# Lecture notes: a nanobody on a DUF1643 domain

## The surface under the binder

The face covered here is mixed. One helix presents a tryptophan, a histidine, an isoleucine and an arginine along one side. Greasy strand residues lie beside it, and a nearby loop adds a glutamate. A binder therefore meets oil, positive charge and negative charge within one footprint. The target is a DUF1643 domain-containing protein from Flavobacteriaceae, and the binder is a nanobody, numbered sequentially along its chain.

Structures and outcomes alike are computed: a model predicts each complex and judges its interface, and nothing here is measured.

Target: MKNQLICLPENDQHKRFILAKKGKKNLLVIGLNPSTANEKALDSTSKNINQIALNNGFDGWLLVNLYPQRSSKPVDLDITEDKTLFWQNIHWIKHILDRDQFQIHEAWLCWGDGVDTMGRYYLKQAAGYLYRELKDFKFSYNVIGTTRSGNPCHPSPQSVNCHIGPVDKVKFEKFDFQNYVKSVKLEPEIKLNGLEFK

Starting binder: QVQLQESGGGLVQAGGSLRLSCAASGSFLSDYAMGWYRQAPGKEREFVATISSGGRTDYADSVKGRFTISRDNAKNTVYLQMNSLKPEDTAVYYCAVNSFFFDRDPKYVDYWGQGTQVTVSS

Co-folded model of the target and the binder:
């Protein structure tokens, strides 16, 4: 049976919390922010994500991001985060993983240098909040390489070219996500708990 | 917490119509899929219809063409218009909220309503 693309929300030009292709063996993928891919079609980056995941043994994936604002360019992300949108994103990611519909045991981090090169401090904070929510799942964390700044390499065609070359040769490497976020200062958990998102 | 309250059930003769409503309260409801399931006596709960956050619809084969699901996001309400009712449609109908449109399996429903009885007499 052919798997359909899953997009949450559907038909929204401004935000995307989740894009997924459910397979027999599924991978959590965490990017920077969504671009144009939706329930109808993948874009160039998500096509690379699909191929790289397949080549590393995963026929399905759950793609989430540090921030859910759609933009083709990280420089166009809001300077200051929409706090409702920010926490909705964290909520949806945790909610889906708690339901265990995808039975995920491994994650692939791939947000690139956009996390800390454009003054959007909320992006690195999002990585910290996500680690706090995900640590009890005991995932293995992977990257396809790290940038000179120590950030997970981005899966776009341009970024992959500076890494190993052909997409079909790209292999996962283990990554210490806990160490990566250890200096991130986080607010107390009660902001997430207060509502179970009332 | 999401809370769901169905209304509009009742007794109707075969060939008749009913409209079910389900009012929902809670946060982020416009992002969820919403739907209807039903359970006849002695049977398992089965999928009837679902509508995505973006308005896409899906129907069980047994109701396709007779039932229409719709939603009003401003009121957080989902509706099921049931036409050309048959005795086989007799069941308790449950409103459902689900994270994903594609999941028909009742075990993936996130929140259930209390149910409303629909009885179709011959």
């Amino acid at each position: 049976m052919k798997n359909q693309l899953i997009c949450l929300p559907e038909n929204d030009q401004h935000k995307r919390f989740i894009l997924a292709k459910k397979g027999k063996k599924n991978l959590l993928v965490i990017g920077l922010n969504p671009s144009t891919a939706n329930e109808k079609a993948l874009d160039s980056t998500s096509k690379n994500i699909n191929q790289i995941a397949l080549n590393n043994g995963f026929d399905g994936w759950l793609l989430v991001n540090l921030y859910p604002q759609r933009s083709s360019k990280p420089v166009d992300l809001d300077i200051t985060e929409d706090k409702t949108l920010f926490w909705q994103n964290i909520h949806w990611i945790k909610h889906i993983l708690d339901r265990d519909q995808f039975q995920i045991h491994e994650a692939w981090l791939c947000w690139g240098d956009g996390v800390d090169t454009m003054g959007r401090y909320y992006l690195k904070q999002a990585a910290g909040y996500l680690y706090r929510e995900l640590k009890d799942f005991k995932f293995s964390y992977n990257v396809i390489g790290t940038t000179r700044s120590g950030n997970p390499c981005h899966p776009s065609p341009q970024s992959v070219n500076c890494h190993i070359g052909p997409v079909d040769k790209v292999k996962f490497e283990k990554f210490d996500f806990q160490n990566y976020v250890k200096s991130v200062k986080l607010e107390p958990e009660i902001k997430l708990n207060g509502l179970e998102f009332k | 917490q999401v809370q769901l309250q169905e209304s509009g059930g009742g007794l109707v003769q075969a060939g008749g119509s009913l409209r079910l409503s389900c009012a929902a309260s809670g946060s982020f409801l416009s992002d969820y899929a919403m739907g209807w399931y039903r359970q006849a006596p002695g049977k398992e709960r089965e999928f009837v219809a679902t509508i995505s956050s973006g308005g896409r619809t899906d129907y069980a084969d047994s109701v396709k063409g007779r039932f229409t699901i719709s939603r009003d996001n401003a009121k957080n309400t989902v509706y099921l218009q049931m036409n050309s009712l048959k005795p086989e449609d007799t069941a308790v109908y449950y409103c459902a909220v689900n994270s994903f449109f594609f999941d028909r399996d009742p075990k993936y429903v996130d929140y259930w309503g209390q149910g409303t009885q629909v009885t179709v007499s011959s």

On the target, the helix residues are W92, H95, I96 and R99, the strands supply I6 and L8, and the glutamate is E10. In the starting model, binder CDR1 residues D31 and Y32 lie against W92. CDR2 residues S52 and R56 hold E10, R56 through a salt bridge. In CDR3, F100 sits among I6, I18, I96 and F102, while D110 pairs with R99. Each round below changes the best design so far, the incumbent.

## CDR1, CDR2 and the first turn of CDR3

Round 1 combines G26S/S27N in CDR1 with G54K in CDR2. In the incumbent, G26 has no steady target contact, S27 only grazes F197, and G54 lightly touches E10 and N11. The verdict on G26S/S27N/G54K is reduced predicted binding, so the incumbent stays. The model settles on no reliable placement for this variant, so its contacts can't be read and no single mutation can be blamed.

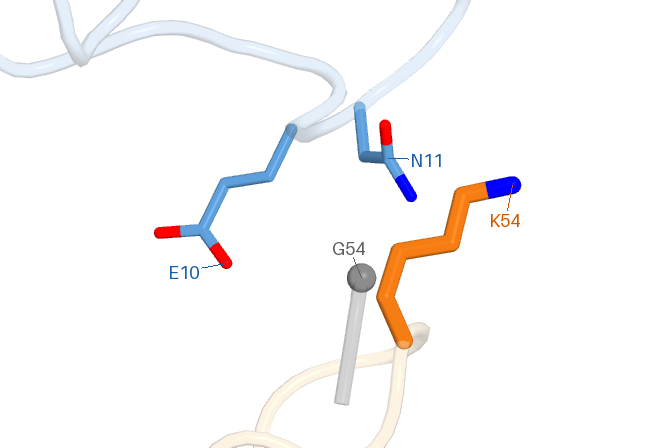
G54K beside target residues E10 and N11, with the old side chain gray, the new one orange and the target blue. Only one of the repeated predictions is pictured each time, with dashes for its possible hydrogen bonds; the text counts only contacts that most of the models share.

Round 2 is S99P, at the start of CDR3, where S99 hydrogen-bonds to H95. Change: S99P. Predicted effect on the binder's hold on the target: tighter. P99 becomes part of the new incumbent. It gives up the hydrogen bond and lies against W92, I96 and R99, probably because a nonpolar ring suits this part of the helix better than a small polar group. D31 also moves, leaving W92 for P9 and a salt bridge with K15, though it now sits near the like-charged D12.

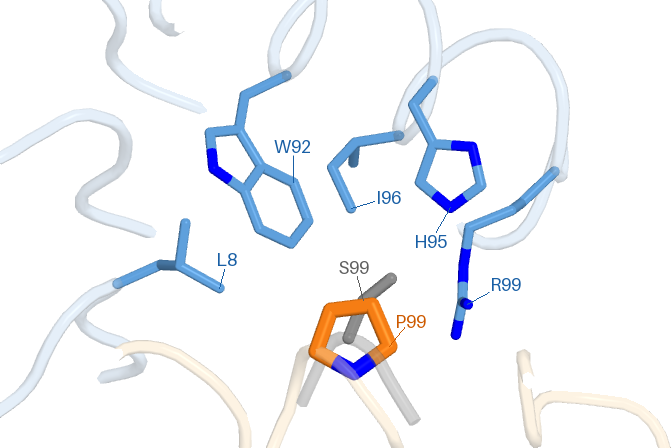
S99P beside target residues L8, W92, H95, I96 and R99.

Round 3 joins F28Y/Y32D in CDR1 to F100Y in CDR3. F28 rests on T84, Q88 and L195, Y32 on W92, and F100 on I6, I96 and F102. Provided F28Y/Y32D/F100Y is present, the binder's hold on the target is predicted to loosen greatly, and the incumbent is kept. Again the model offers no trustworthy pose. All three mutations add polarity where the old residues make nonpolar contacts, a plausible reason, but the round can't separate them.

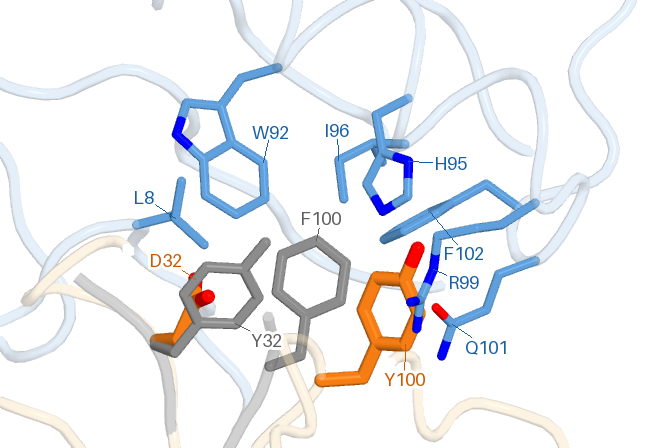
F100Y and Y32D, laid onto the earlier design's pose, near target residues L8, W92, H95, I96, R99, Q101 and F102.

## The strand face, the E10 loop and the CDR1 edge

Round 4 changes one residue in each loop: D31M, S53W and F102G. D31 touches P9, bonds to K15 and Q88, and sits near D12. S53 hydrogen-bonds to the backbone of E10, and F102 packs against I6. The verdict on D31M/S53W/F102G is greatly improved predicted binding, and all three mutations enter the incumbent. M31 now nestles among L8, P9, F17 and W92, W53 lies against E10, and G102 makes only slight contact with M1. The whole pose shifts, and R56 gains a hydrogen bond to the backbone of L5. A greasy side chain at 31 fits its nonpolar surroundings, but the credit belongs to the set.

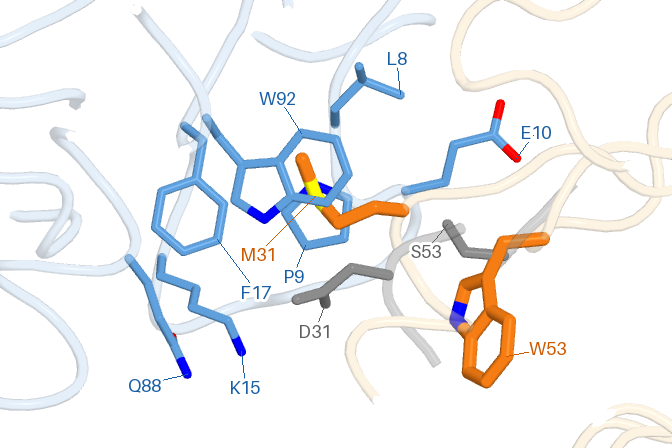
D31M and S53W near target residues L8, P9, E10, K15, F17, Q88 and W92.

Round 5 is S27D, at the CDR1 edge, where S27 just brushes K198. Change: S27D. Predicted effect on the binder's hold on the target: neither tighter nor looser. The incumbent remains. D27 finds no steady partner, not even the nearby lysine, and F28 loses its contact with F197. Position 27 seems to carry little of the interface.

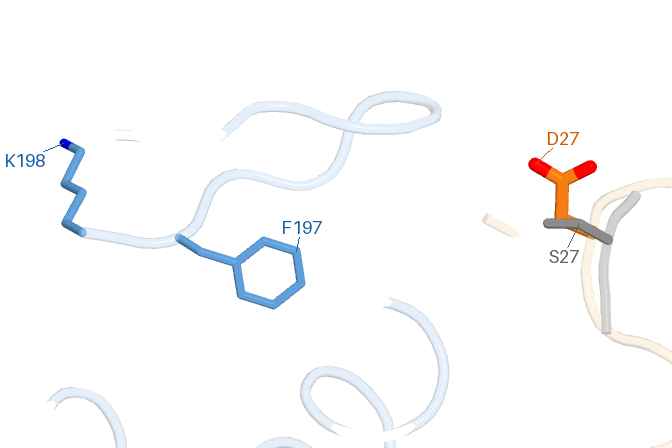
S27D near target residues F197 and K198.

## The R99 side of CDR3, and the CDR2 turn

Round 6 is N98L, in CDR3, where N98 hydrogen-bonds to R99. Provided N98L is present, the binder's hold on the target is predicted to loosen, so N98 is retained. L98 makes no steady contact, though F28 picks up L195. Leucine's side chain can't form hydrogen bonds, which likely explains the loss beside a charged arginine.

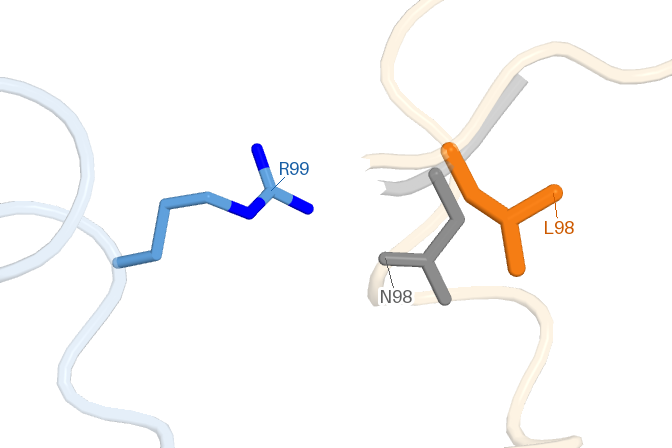
N98L beside target residue R99.

Round 7 is G55N, in the CDR2 turn, where G55 barely meets E10. The verdict on G55N is unchanged predicted binding, and the incumbent stands. N55 reaches nothing steadily. W53 gains a backbone hydrogen bond to E10 while F28 drops F197, small shifts that may offset each other.

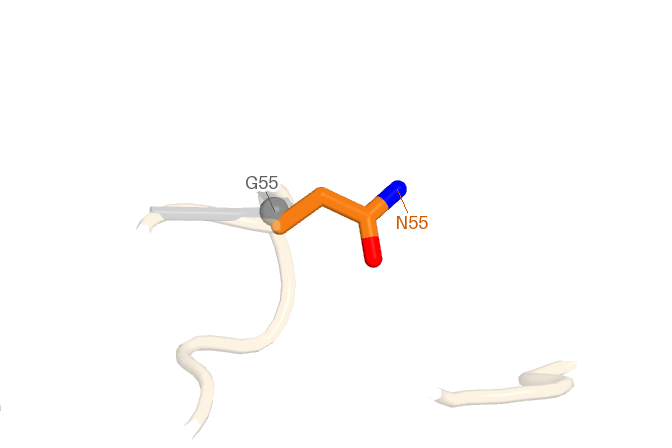
G55N, with no target residue close enough to be drawn.

Round 8 is D110T, late in CDR3, where D110 hydrogen-bonds to H95 and forms a salt bridge with R99. Change: D110T. Predicted effect on the binder's hold on the target: looser. D110 stays. T110 keeps a hydrogen bond to R99 but loses H95, and W53 no longer packs on E10. Threonine carries no charge to pair with the arginine, a likely cause.

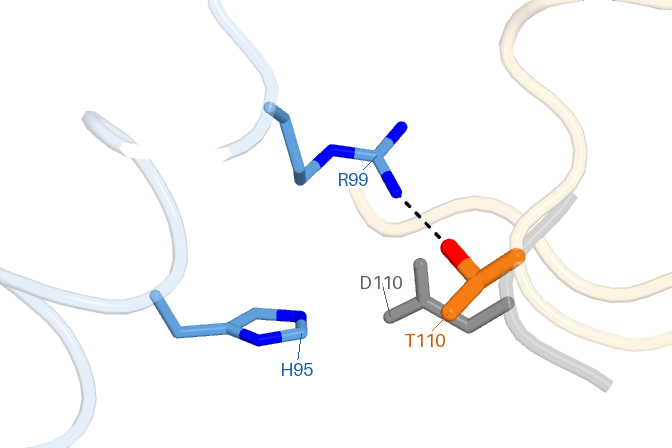
D110T beside target residues H95 and R99.

## Around W92 and E10

Round 9 is M31D, in CDR1, where M31 packs against L8, P9, F17 and W92. Provided M31D is present, the binder's hold on the target is predicted to loosen greatly, and M31 is kept. D31 holds on to W92, adding a hydrogen bond there, but leaves the other three. W53 also loses E10, and R56 loses the backbone of L5. A charged side chain probably suits this greasy setting poorly.

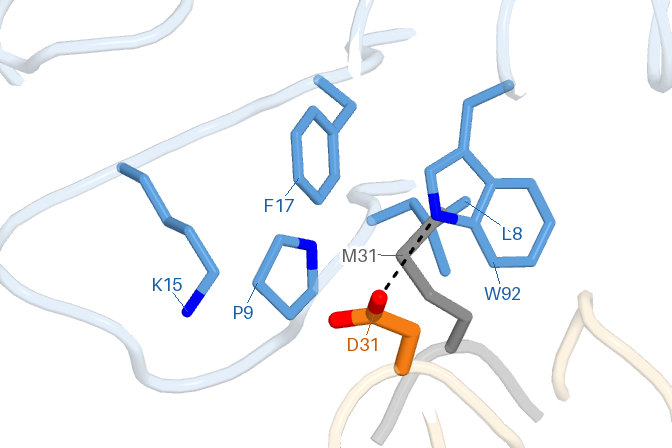
M31D near target residues L8, P9, K15, F17 and W92.

Round 10 is Y32M, next door, where Y32 lies on W92. The verdict on Y32M is greatly reduced predicted binding, so the incumbent is unchanged. M32 still packs on W92, while W53 comes away from E10. Contact with the tryptophan survives, so the likelier loss is the aromatic ring itself.

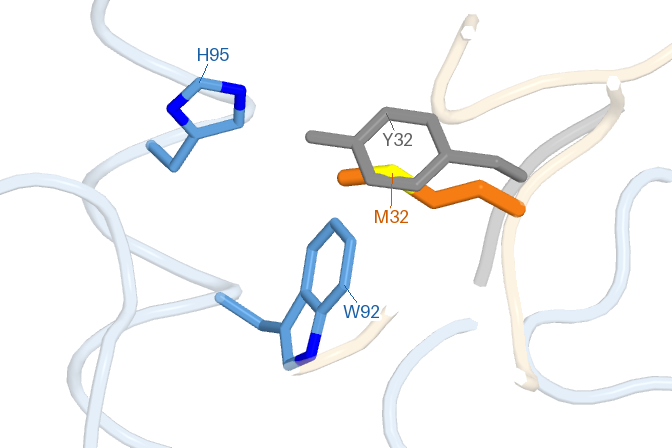
Y32M near target residues W92 and H95.

Round 11 is S52H, in CDR2, where S52 hydrogen-bonds to E10. Change: S52H. Predicted effect on the binder's hold on the target: much looser. S52 remains. H52 keeps the bond and even packs on E10, yet W53 loses its packing there and R56 its bond to the backbone of L5. The bulkier histidine may crowd its neighbors.

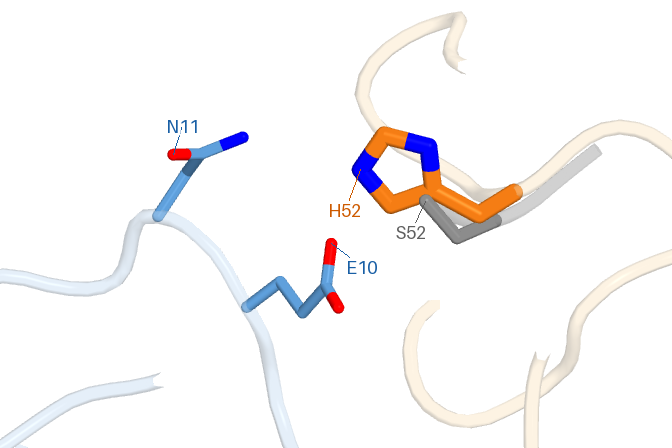
S52H near target residues E10 and N11.

Round 12 is M31P, with M31 still set among L8, P9, F17 and W92. Provided M31P is present, the binder's hold on the target is predicted to loosen greatly, and M31 again stays. P31 keeps L8, P9 and W92 but gives up F17, and W53 loses E10. Being nonpolar is evidently not enough in the model; methionine's greater length may matter too.

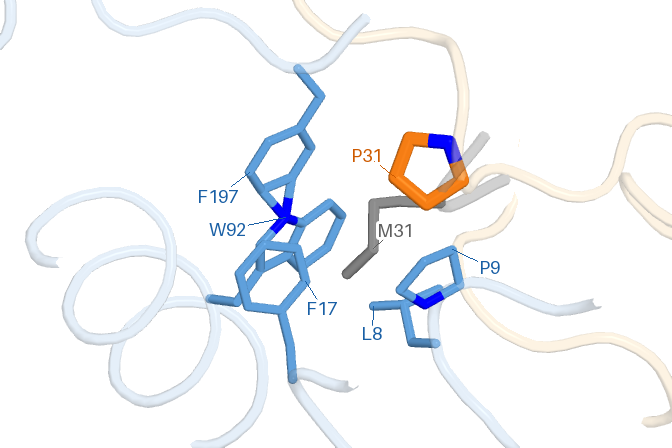
M31P near target residues L8, P9, F17, W92 and F197.

Round 13 is D58E, at the far end of CDR2, where D58 has no steady contact. The verdict on D58E is unchanged predicted binding, and the incumbent holds its place. The longer E58 gains a hydrogen bond to Q4, but R56 loses the one to the backbone of L5, a trade that may explain the even result.

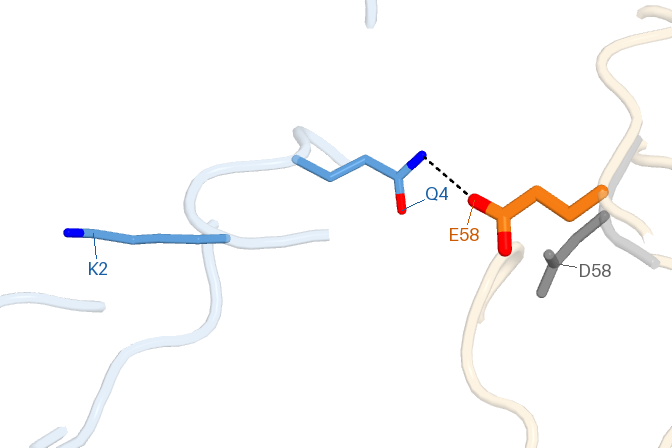
D58E near target residues K2 and Q4.

## All three loops again

Round 14 pairs G54N/D58S in CDR2 with Y108M in CDR3. G54 makes a backbone hydrogen bond to E10, D58 touches nothing steadily, and Y108 makes a backbone hydrogen bond to R99 and packs on Q101. Change: G54N/D58S/Y108M. Predicted effect on the binder's hold on the target: much looser. None is carried forward. N54 and S58 make no steady contact, and M108 packs on Q101 and F102 without the bond to R99. S52 and R56 lose contacts as well. The damage spans two loops and can't be divided among the mutations.

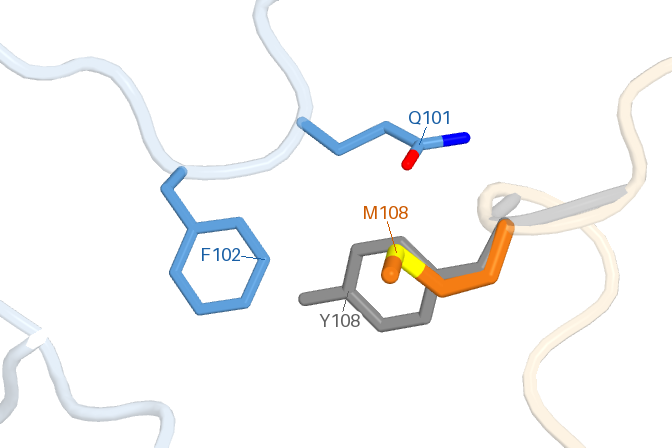
Y108M near target residues Q101 and F102, with the old binder laid onto the new pose.

Round 15 is F28N, in CDR1, where F28 packs on Q88, W92, E196 and F197. Provided F28N is present, the binder's hold on the target is predicted to stay as it is, and F28 remains in the incumbent. N28 hydrogen-bonds to Q88 and rests on W92, and W53 gains a backbone hydrogen bond to E10. Losing most of the phenylalanine's packing costs nothing overall, so that packing may be worth little.

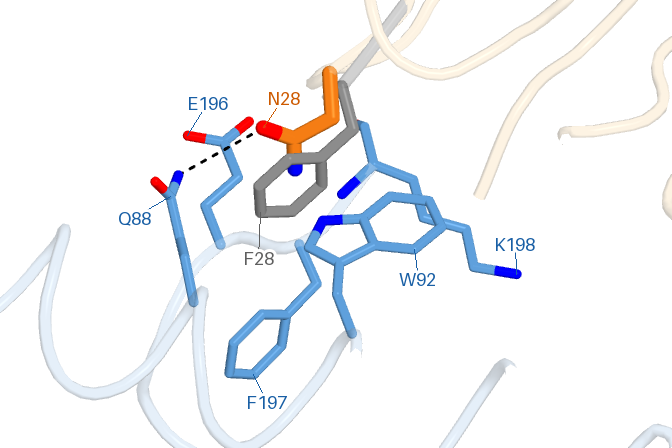
F28N near target residues Q88, W92, E196, F197 and K198.

Round 16 is P99A, in CDR3, where P99 packs on I96 and R99. The verdict on P99A is reduced predicted binding, so P99 stays. A99 touches W92 instead, N98 loses its hydrogen bond to R99, and K107 gains a backbone one. Alanine is smaller and offers less nonpolar surface, a reasonable explanation.

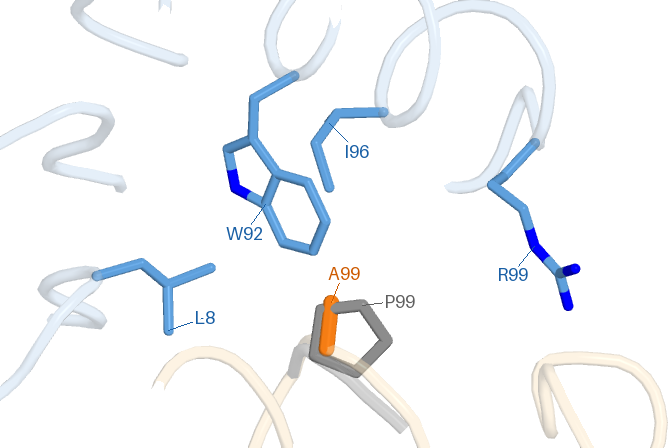
P99A near target residues L8, W92, I96 and R99.

Round 17 is F28G, with F28 still on Q88, W92, E196 and F197. Change: F28G. Predicted effect on the binder's hold on the target: tighter. G28 joins the incumbent. It only grazes W92, while W53 gains a backbone hydrogen bond to E10. F28N gains that same bond without improving, so the contacts don't explain the result.

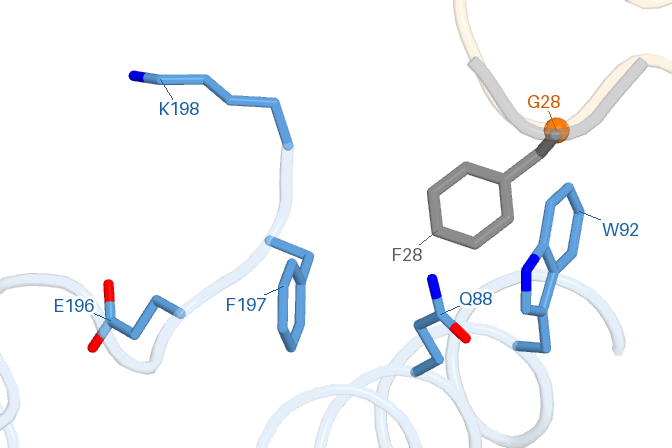
F28G near target residues Q88, W92, E196, F197 and K198.

Round 18 is Y108V, in CDR3, where Y108 makes a backbone hydrogen bond to R99 and packs on Q101. Provided Y108V is present, the binder's hold on the target is predicted to loosen, and Y108 is kept. V108 still packs on Q101, but its backbone bond moves there too. V109 and D110 gain contacts with R99, while N98 and P99 lose theirs and W53 loses its backbone bond to E10. Valine's smaller, ringless side chain may fill this spot less well.

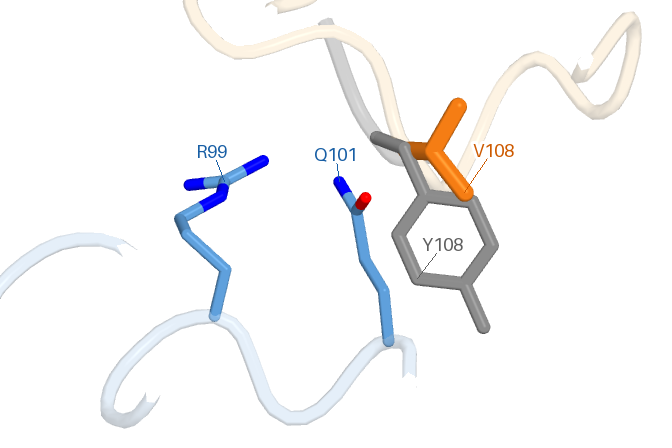
Y108V near target residues R99 and Q101.

## The finished interface

The overall best is the design from round 17, carrying F28G, D31M, S53W, S99P and F102G. Its predicted binding is far better than the start's.

Final binder: QVQLQESGGGLVQAGGSLRLSCAASGSGLSMYAMGWYRQAPGKEREFVATISWGGRTDYADSVKGRFTISRDNAKNTVYLQMNSLKPEDTAVYYCAVNPFFGDRDPKYVDYWGQGTQVTVSS

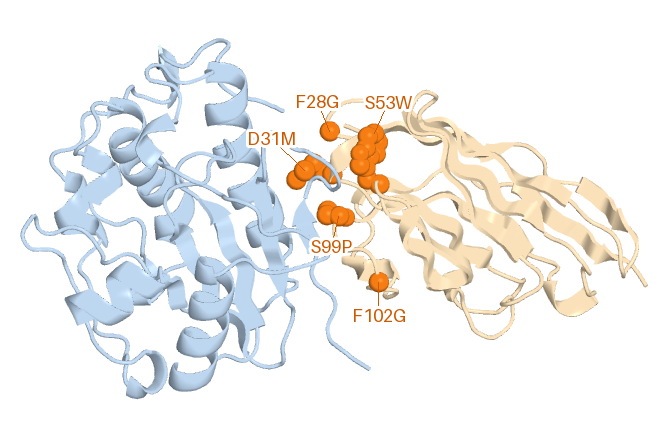
The whole final complex, target pale blue and binder pale orange, with the side chains that differ from the start as orange spheres.

## What this target wants from a binder

Around L8, P9, F17 and W92, the predictions favor a long, nonpolar side chain at binder position 31: methionine outranks both aspartate and proline. At 32 they favor tyrosine over methionine against W92. At 99, proline outranks serine and alanine beside the helix.

R99 calls for polar and charged partners: asparagine at 98 and aspartate at 110, each supported by a single mutation. Tyrosine at 108 is favored over valine. Near E10, a small serine at 52 is preferred to histidine, and R56 supplies the opposite charge.

Some lessons stay open. W53 and G102 arrive together with M31, so their separate worth is unknown, and G54 and F100 are changed only in combinations. Position 28 does best with glycine, for no clear reason. Positions 27, 55 and 58 tolerate the single mutations tried. Above all, the predictions advise against putting charge at 31, removing it at 110, or adding bulk at 52.